Mutating an antibody Fv against an HPt domain-containing protein

The target is an HPt domain-containing protein from Janthinobacterium sp. AD80: MFGEDRLVQGEILALFVAETRDRLAGIAHALRYARMASARVLEQEIFDTSTALGLVQLRQLSGAAVHASFNNDIEAQRRLHADLLMALEVLSSAVTQLQQPQLYEDRRRDTESQR

The starting Fv, with its heavy chain (HC) and light chain (LC) each numbered sequentially: VH: EVQLVESGGGLIQPGGSLRLSCAASGLTLINYWMSWVRQAPGKGLEWVSVIYENIFTSYADSVKGRFTISRDNSKNTLYLQMNSLRAEDTAVYYCARLEGEEDSWGQGTLVTVSS VL: DIQMTQSPSSLSASVGDRVTITCQASQDDDYILNWYQQKPGKAPKLLIYDANKLETGVPSRFSGSGSGTDFTFTISSLQPEDIATYYCQQEDYSSYTFGQGTRLEIK

All structures and outcomes here are computed predictions, plausible but never checked by measurement.

1. Is the LC S94R version a better binder than the starting design? Yes, it is predicted to be the better one. The serine, in CDR-L3, makes no lasting contact with the target, whereas arginine forms a salt bridge with target D22. A long, positive side chain probably helps by reaching an acid that serine is too short to engage. This variant becomes the current lead.

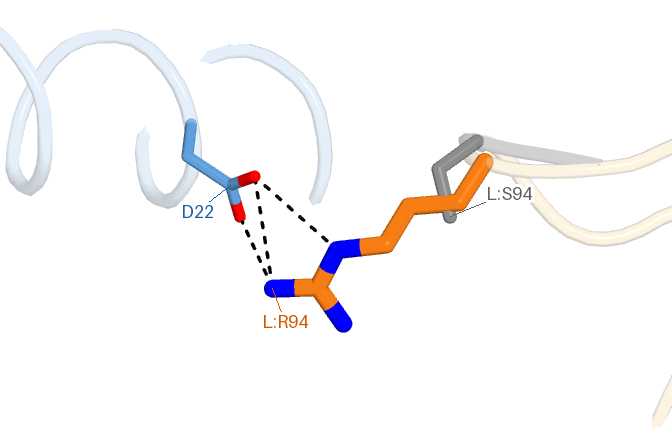
LC S94R beside target D22, with the old side chain in gray, the new one in orange and the target residue in blue. Throughout, dashed lines are the polar contacts of just the one model drawn; the discussion ignores those that don't recur across predictions.

2. Does HC W33Q push affinity up or down? Neither direction, according to the prediction. This CDR-H1 tryptophan rests against target A25, H29 and R32, while glutamine only grazes H29 and R32. Since so much contact can go at no evident cost, the large ring may contribute little on balance. The current lead keeps its tryptophan.

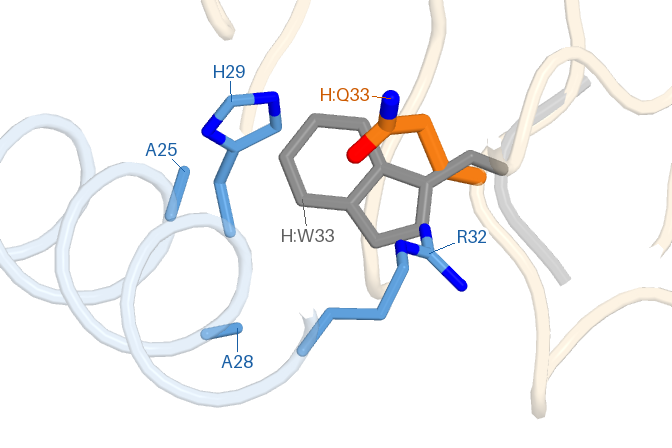
HC W33Q with target A25, A28, H29 and R32.

3. Would swapping the current lead for HC L98D/LC E91L/LC R94K improve binding? No, a large setback is predicted. In CDR-H3, HC D98 turns a faint contact with target R32 into a salt bridge and a backbone hydrogen bond. In CDR-L3, however, LC L91 keeps only the contact with target Y33, losing glutamate's hydrogen bonds to H29 and Y33 and its salt bridge with R32. LC K94 hardly reaches target D22. The light-chain losses plausibly outweigh the gain, though no mutation can be blamed alone.

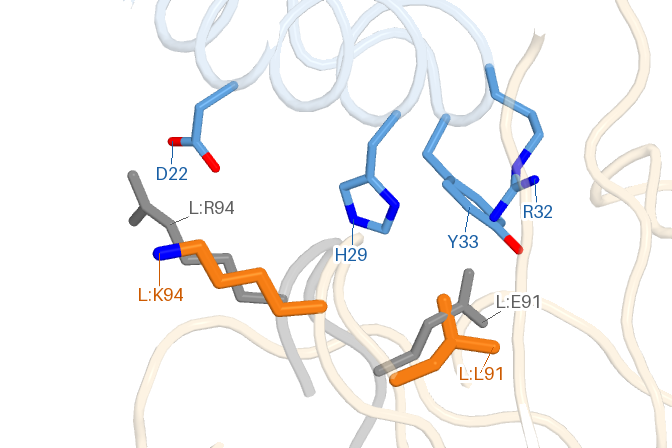
LC E91L/R94K with target D22, H29, R32 and Y33.

4. How is binding affected by LC Y93K? Very negatively, in the prediction. This CDR-L3 tyrosine lies along a target helix, covering D22, A25, G26 and H29 and hydrogen bonding to D22. Lysine still meets A25, G26 and H29 and forms a salt bridge with D22, but HC F56 loses its contact with that aspartate. A flexible, charged chain seems a poor substitute for a flat ring on the shallow surface left by alanine and glycine.

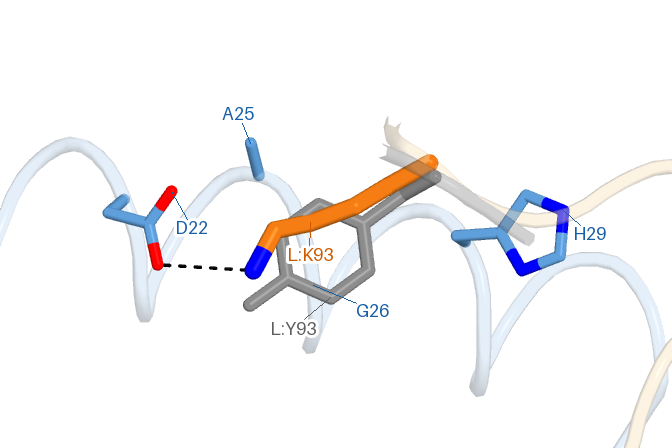
LC Y93K with target D22, A25, G26 and H29.

5. Does the Fv bind better with LC Y93S? No, it is predicted to bind worse. Serine still touches target A25 and H29, but gives up G26 and D22, including the hydrogen bond, and HC Y52 comes away from A25. Keeping a hydroxyl is apparently not enough without the ring that positions it and covers the helix. The tyrosine stays.

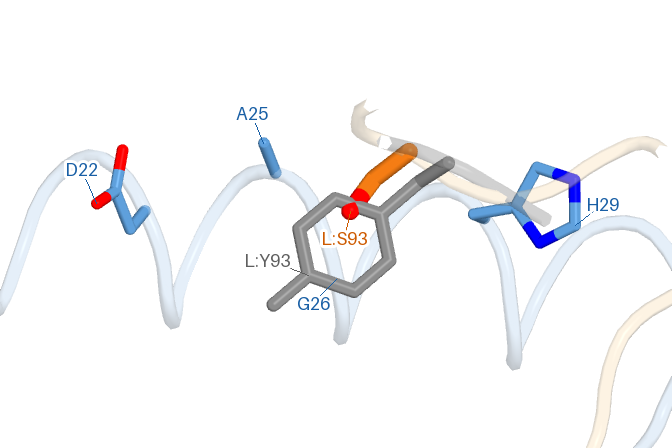
LC Y93S with target D22, A25, G26 and H29.

6. What is the predicted binding consequence of HC S58N? Decline. Neither serine nor asparagine makes a steady contact with the target from this CDR-H2 position, so the contacts do not explain the result. The serine is retained.

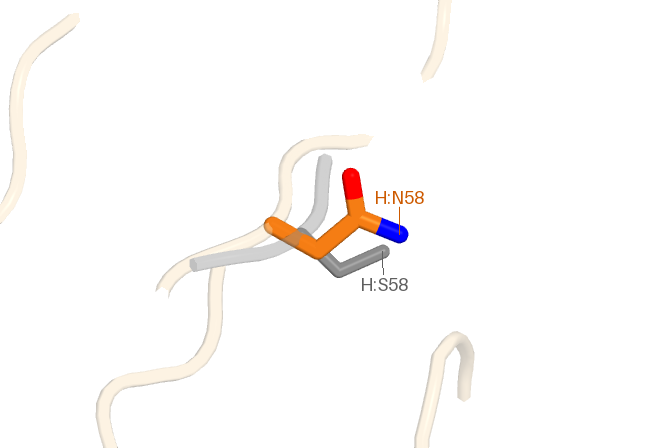
HC S58N, with no target residue near enough to draw.

7. Is the LC E91W version a better binder than the current lead? No, it is modelled as a poorer one. Tryptophan still leans on target H29 and Y33 and has a backbone hydrogen bond to H29, but glutamate's hydrogen bond to Y33 and salt bridge with R32 disappear. Nearby, HC E99 gains backbone hydrogen bonds to target R32 and Y33, while HC R97 comes close to the like-charged R32. These shifts suggest that so bulky a ring is awkward to accommodate here.

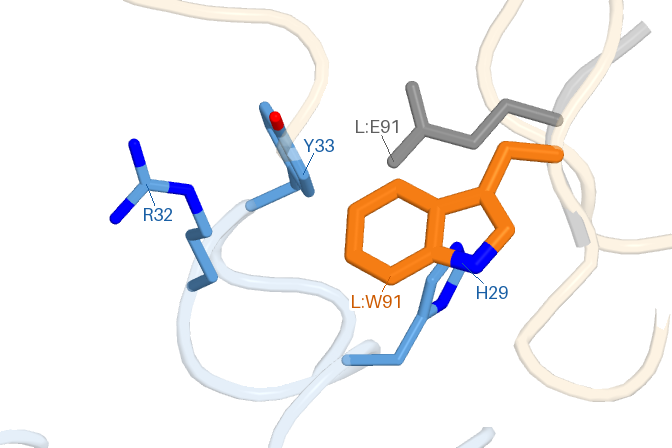
LC E91W with target H29, R32 and Y33.

8. Which way does LC I32M move the expected affinity? Down. The CDR-L1 isoleucine sits against target Y33, and methionine keeps that contact while extending to R35. Yet target R32 loses both its packing against HC E99 and its salt bridge with LC E91. The compact, branched isoleucine may seat this part of the interface better than a longer, more flexible chain, and it is kept.

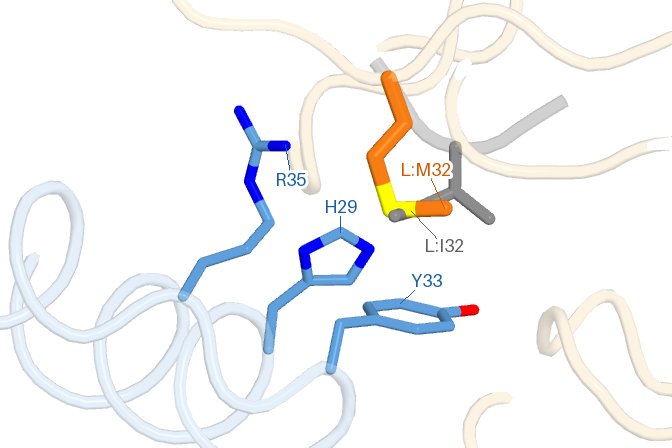
LC I32M with target H29, Y33 and R35.

9. Would trading the current lead for the LC D30N variant improve binding? No, it is predicted to be a lateral change. The CDR-L1 aspartate forms a salt bridge with target R35, and asparagine replaces it with hydrogen bonding to the same residue, partly through backbone. A neutral polar partner appears to serve about as well as a charged one here. The mutation is not carried forward.

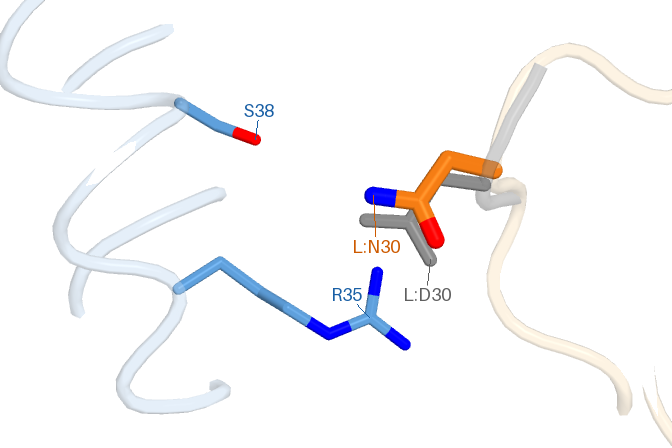
LC D30N with target R35 and S38.

10. How is binding affected by HC Y52I/LC E91Y/LC R94H? Negatively, by a wide predicted margin. In the current lead, HC Y52 in CDR-H2 contacts target A25, A28 and H81, LC E91 engages target H29, R32 and Y33, and LC R94 pairs with target D22. The variant cannot be placed reliably on the target, so its new contacts are unknown. Disturbing all these sites together is probably too much, but their separate effects cannot be untangled.

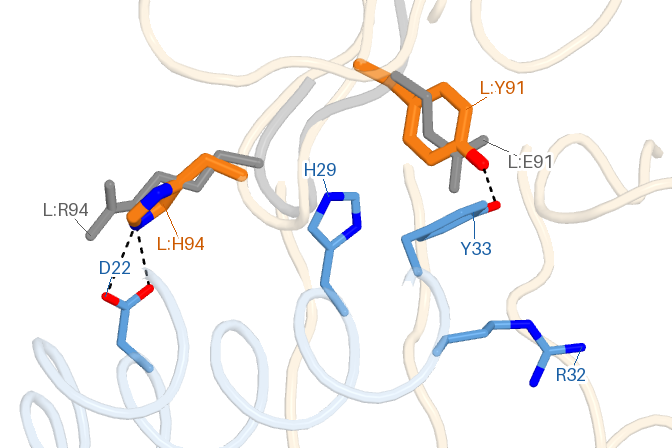
LC E91Y/R94H with target D22, H29, R32 and Y33.

11. Does the Fv bind better with LC Y31F? No, computed binding is about the same. Either ring at this CDR-L1 position only brushes target R35, although the neighbouring LC D30 gains a backbone hydrogen bond to that arginine. The tyrosine hydroxyl seems to matter little, and the current lead is unchanged.

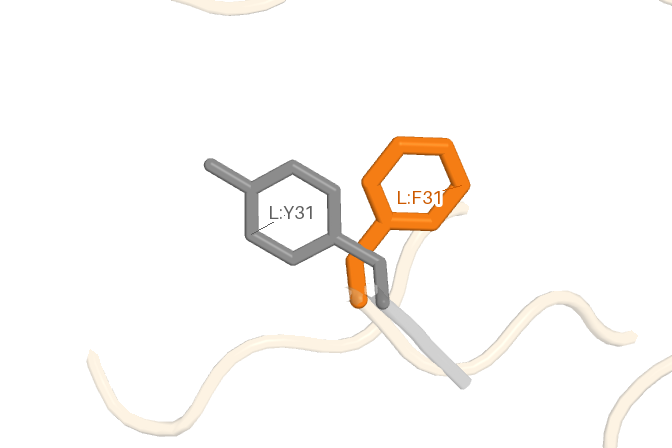
LC Y31F, with no target residue close enough to show.

12. What verdict describes the predicted effect of HC I55V/HC L98I/LC E91I on binding? Decline. In CDR-H2, the shorter HC V55 keeps target R21 but no longer reaches L85. HC I98 exchanges a faint contact with target R32 for one with Y33. LC I91 merely skims target H29 and Y33, with none of glutamate's polar bonds, and HC Y52 loses target A25. As in variant 3, an aliphatic residue at LC 91 accompanies a loss, but neither variant isolates it.

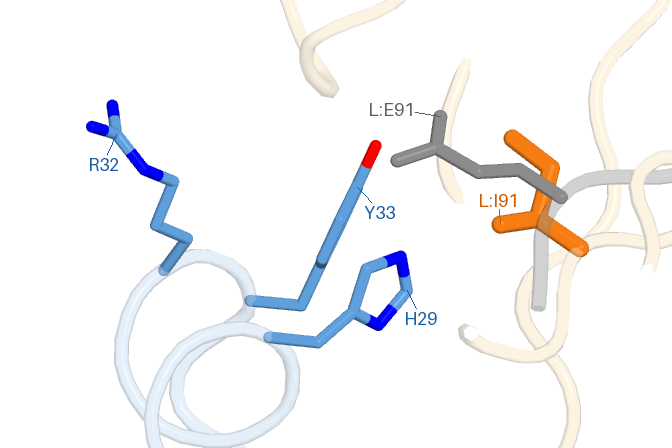
LC E91I with target H29, R32 and Y33.

13. Is the HC I30Y version a better binder than the current lead? No, they are predicted to be on par. This CDR-H1 position has no persistent target contact with either side chain, so the added ring presumably has nothing to work with. The isoleucine remains.

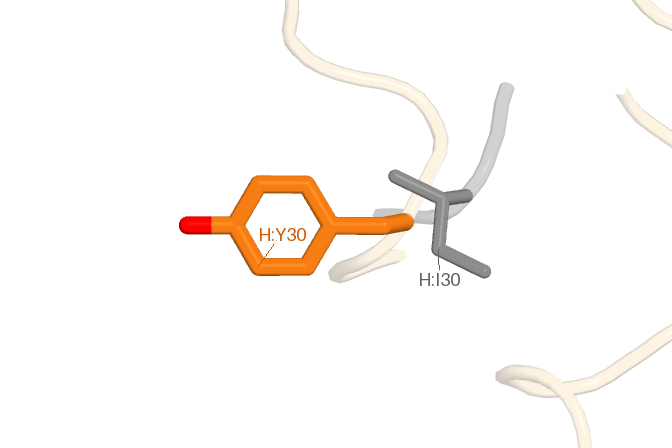
HC I30Y, with no target residue within drawing distance.

14. Does HC N31S/HC E99D/LC Y93W push affinity up or down? Neither way, the prediction suggests. HC 31, in CDR-H1, stays out of steady contact, while HC 99, in CDR-H3, goes from resting against target R32 to forming a salt bridge with it. LC W93 covers target A25, G26 and H29, extends to L42, and hydrogen bonds to D22, including its backbone. Tryptophan thus looks able to do tyrosine's job, although the mutations could be offsetting one another. The set is not adopted.

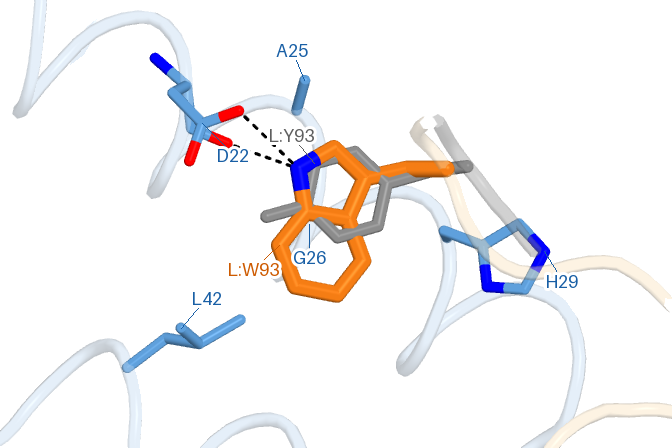
LC Y93W with target D22, A25, G26, H29 and L42.

15. Would replacing the current lead with the HC W33F variant improve binding? Yes, an improvement is predicted. Tryptophan contacts target A25, H29 and R32, whereas phenylalanine settles against A25, A28 and H29. The gain comes even though LC E91 loses its salt bridge with target R32 and HC R97 moves near that same positive charge. Given that glutamine only matched tryptophan, the likely benefit is a smaller, nonpolar ring that fits the alanine patch closely. This variant becomes the current lead.

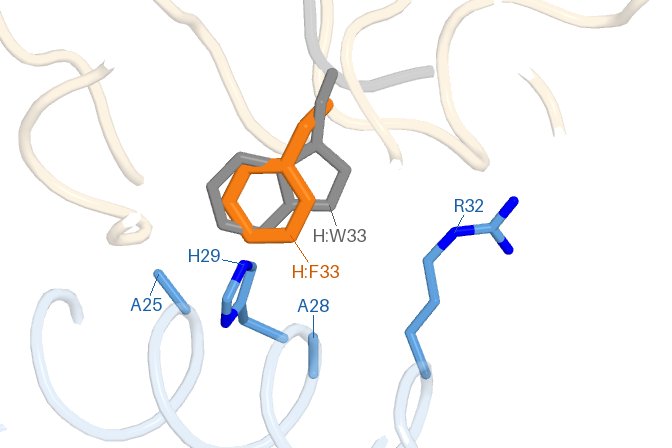
HC W33F with target A25, A28, H29 and R32.

16. How does binding respond to HC F56D? Negatively, as modelled. The CDR-H2 phenylalanine lies against target D22 and A25. Aspartate keeps A25 but puts a negative charge beside D22, probably trading useful packing for repulsion. HC I55 also loses target L85, and LC E91 its packing against target H29. A new hydrogen bond from HC Y52 to target H81 and the retreat of HC R97 from target R32 do not make up the difference.

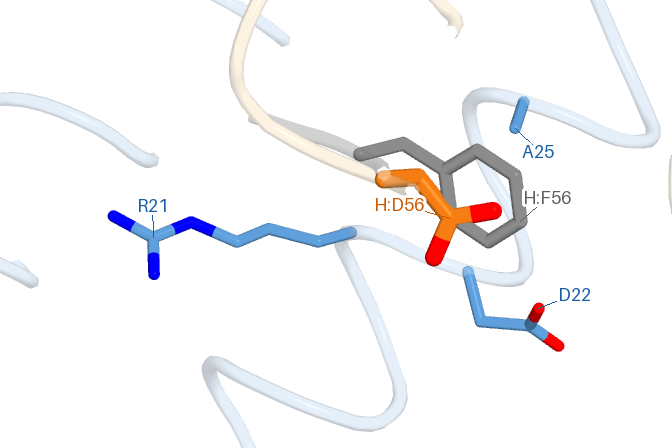
HC F56D with target R21, D22 and A25.

17. Does the Fv bind better with LC Y31N/E91H/Y93W? Yes, it is predicted to bind better. LC N31, like the tyrosine before it, only grazes target R35. LC H91 keeps the packing against target H29 and Y33 and the hydrogen bond to H29, but not the one to Y33. LC W93 preserves tyrosine's contacts and adds target L42 and a hydrogen bond to the backbone of D22. Elsewhere, LC I32 gains target H29, and HC R97 no longer crowds target R32. Fuller coverage of the helical surface may explain the gain, but the credit belongs to the set, which is carried forward as the current lead.

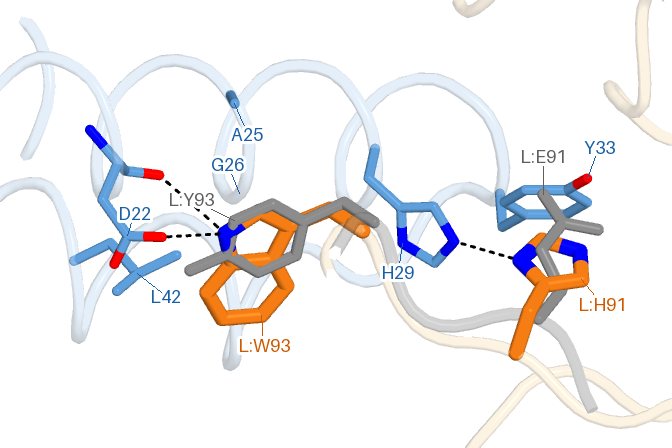
LC E91H/Y93W with target D22, A25, G26, H29, Y33 and L42.

18. What is HC F33N expected to mean for binding? Decline. Phenylalanine covers target A25, A28 and H29, while asparagine holds no steady contact, and LC W93 also loses its packing against target D22. A short, polar side chain probably leaves the alanine patch uncovered, so the phenylalanine stays.

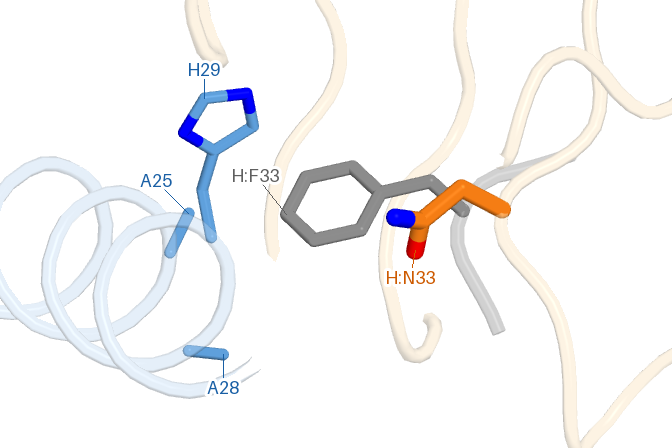
HC F33N with target A25, A28 and H29.

The best design overall is variant 17, which carries HC W33F and LC Y31N/E91H/Y93W/S94R. It has a confidently modelled interface and is predicted to bind far better than the starting Fv.

Its sequence is: VH: EVQLVESGGGLIQPGGSLRLSCAASGLTLINYFMSWVRQAPGKGLEWVSVIYENIFTSYADSVKGRFTISRDNSKNTLYLQMNSLRAEDTAVYYCARLEGEEDSWGQGTLVTVSS VL: DIQMTQSPSSLSASVGDRVTITCQASQDDDNILNWYQQKPGKAPKLLIYDANKLETGVPSRFSGSGSGTDFTFTISSLQPEDIATYYCQQHDWRSYTFGQGTRLEIK

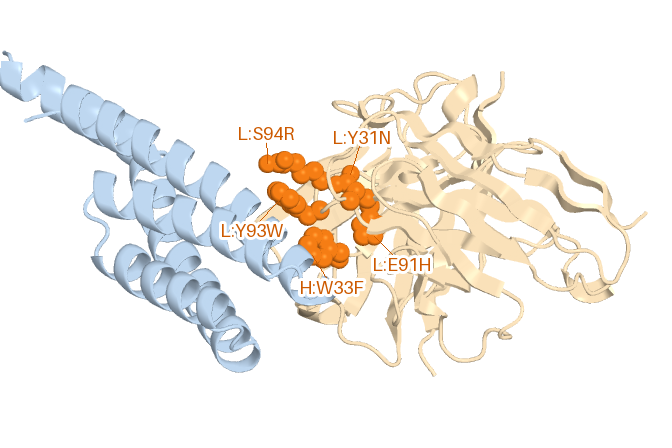
The whole final complex, with the target in pale blue, the binder in pale orange and the side chains that differ from the start as orange spheres.

For this target, the predictions favor aromatic rings over the helical face formed by D22, A25, G26, A28 and H29. That means tryptophan or tyrosine at LC 93, phenylalanine in preference to tryptophan at HC 33, and phenylalanine at HC 56. HC Y52 and HC I55 extend the footprint to target R21, H81 and L85, though neither is tested alone.

Around that core, they favor well-matched partners: arginine at LC 94 for target D22, and, beside target H29 and Y33, isoleucine at LC 32 and a moderately sized hydrogen-bonding residue at LC 91, which is histidine in the best combination. In the final model, the acids HC E99 and HC E102 pair with target R32, and LC D50 with target R35.

The predictions disfavor lysine or serine at LC 93, an acid at HC 56, asparagine in place of phenylalanine at HC 33, methionine at LC 32, tryptophan at LC 91 and, for no visible reason, asparagine at HC 58. Leucine, isoleucine and tyrosine at LC 91 also deserve caution, since each appears only in a combination predicted to bind worse.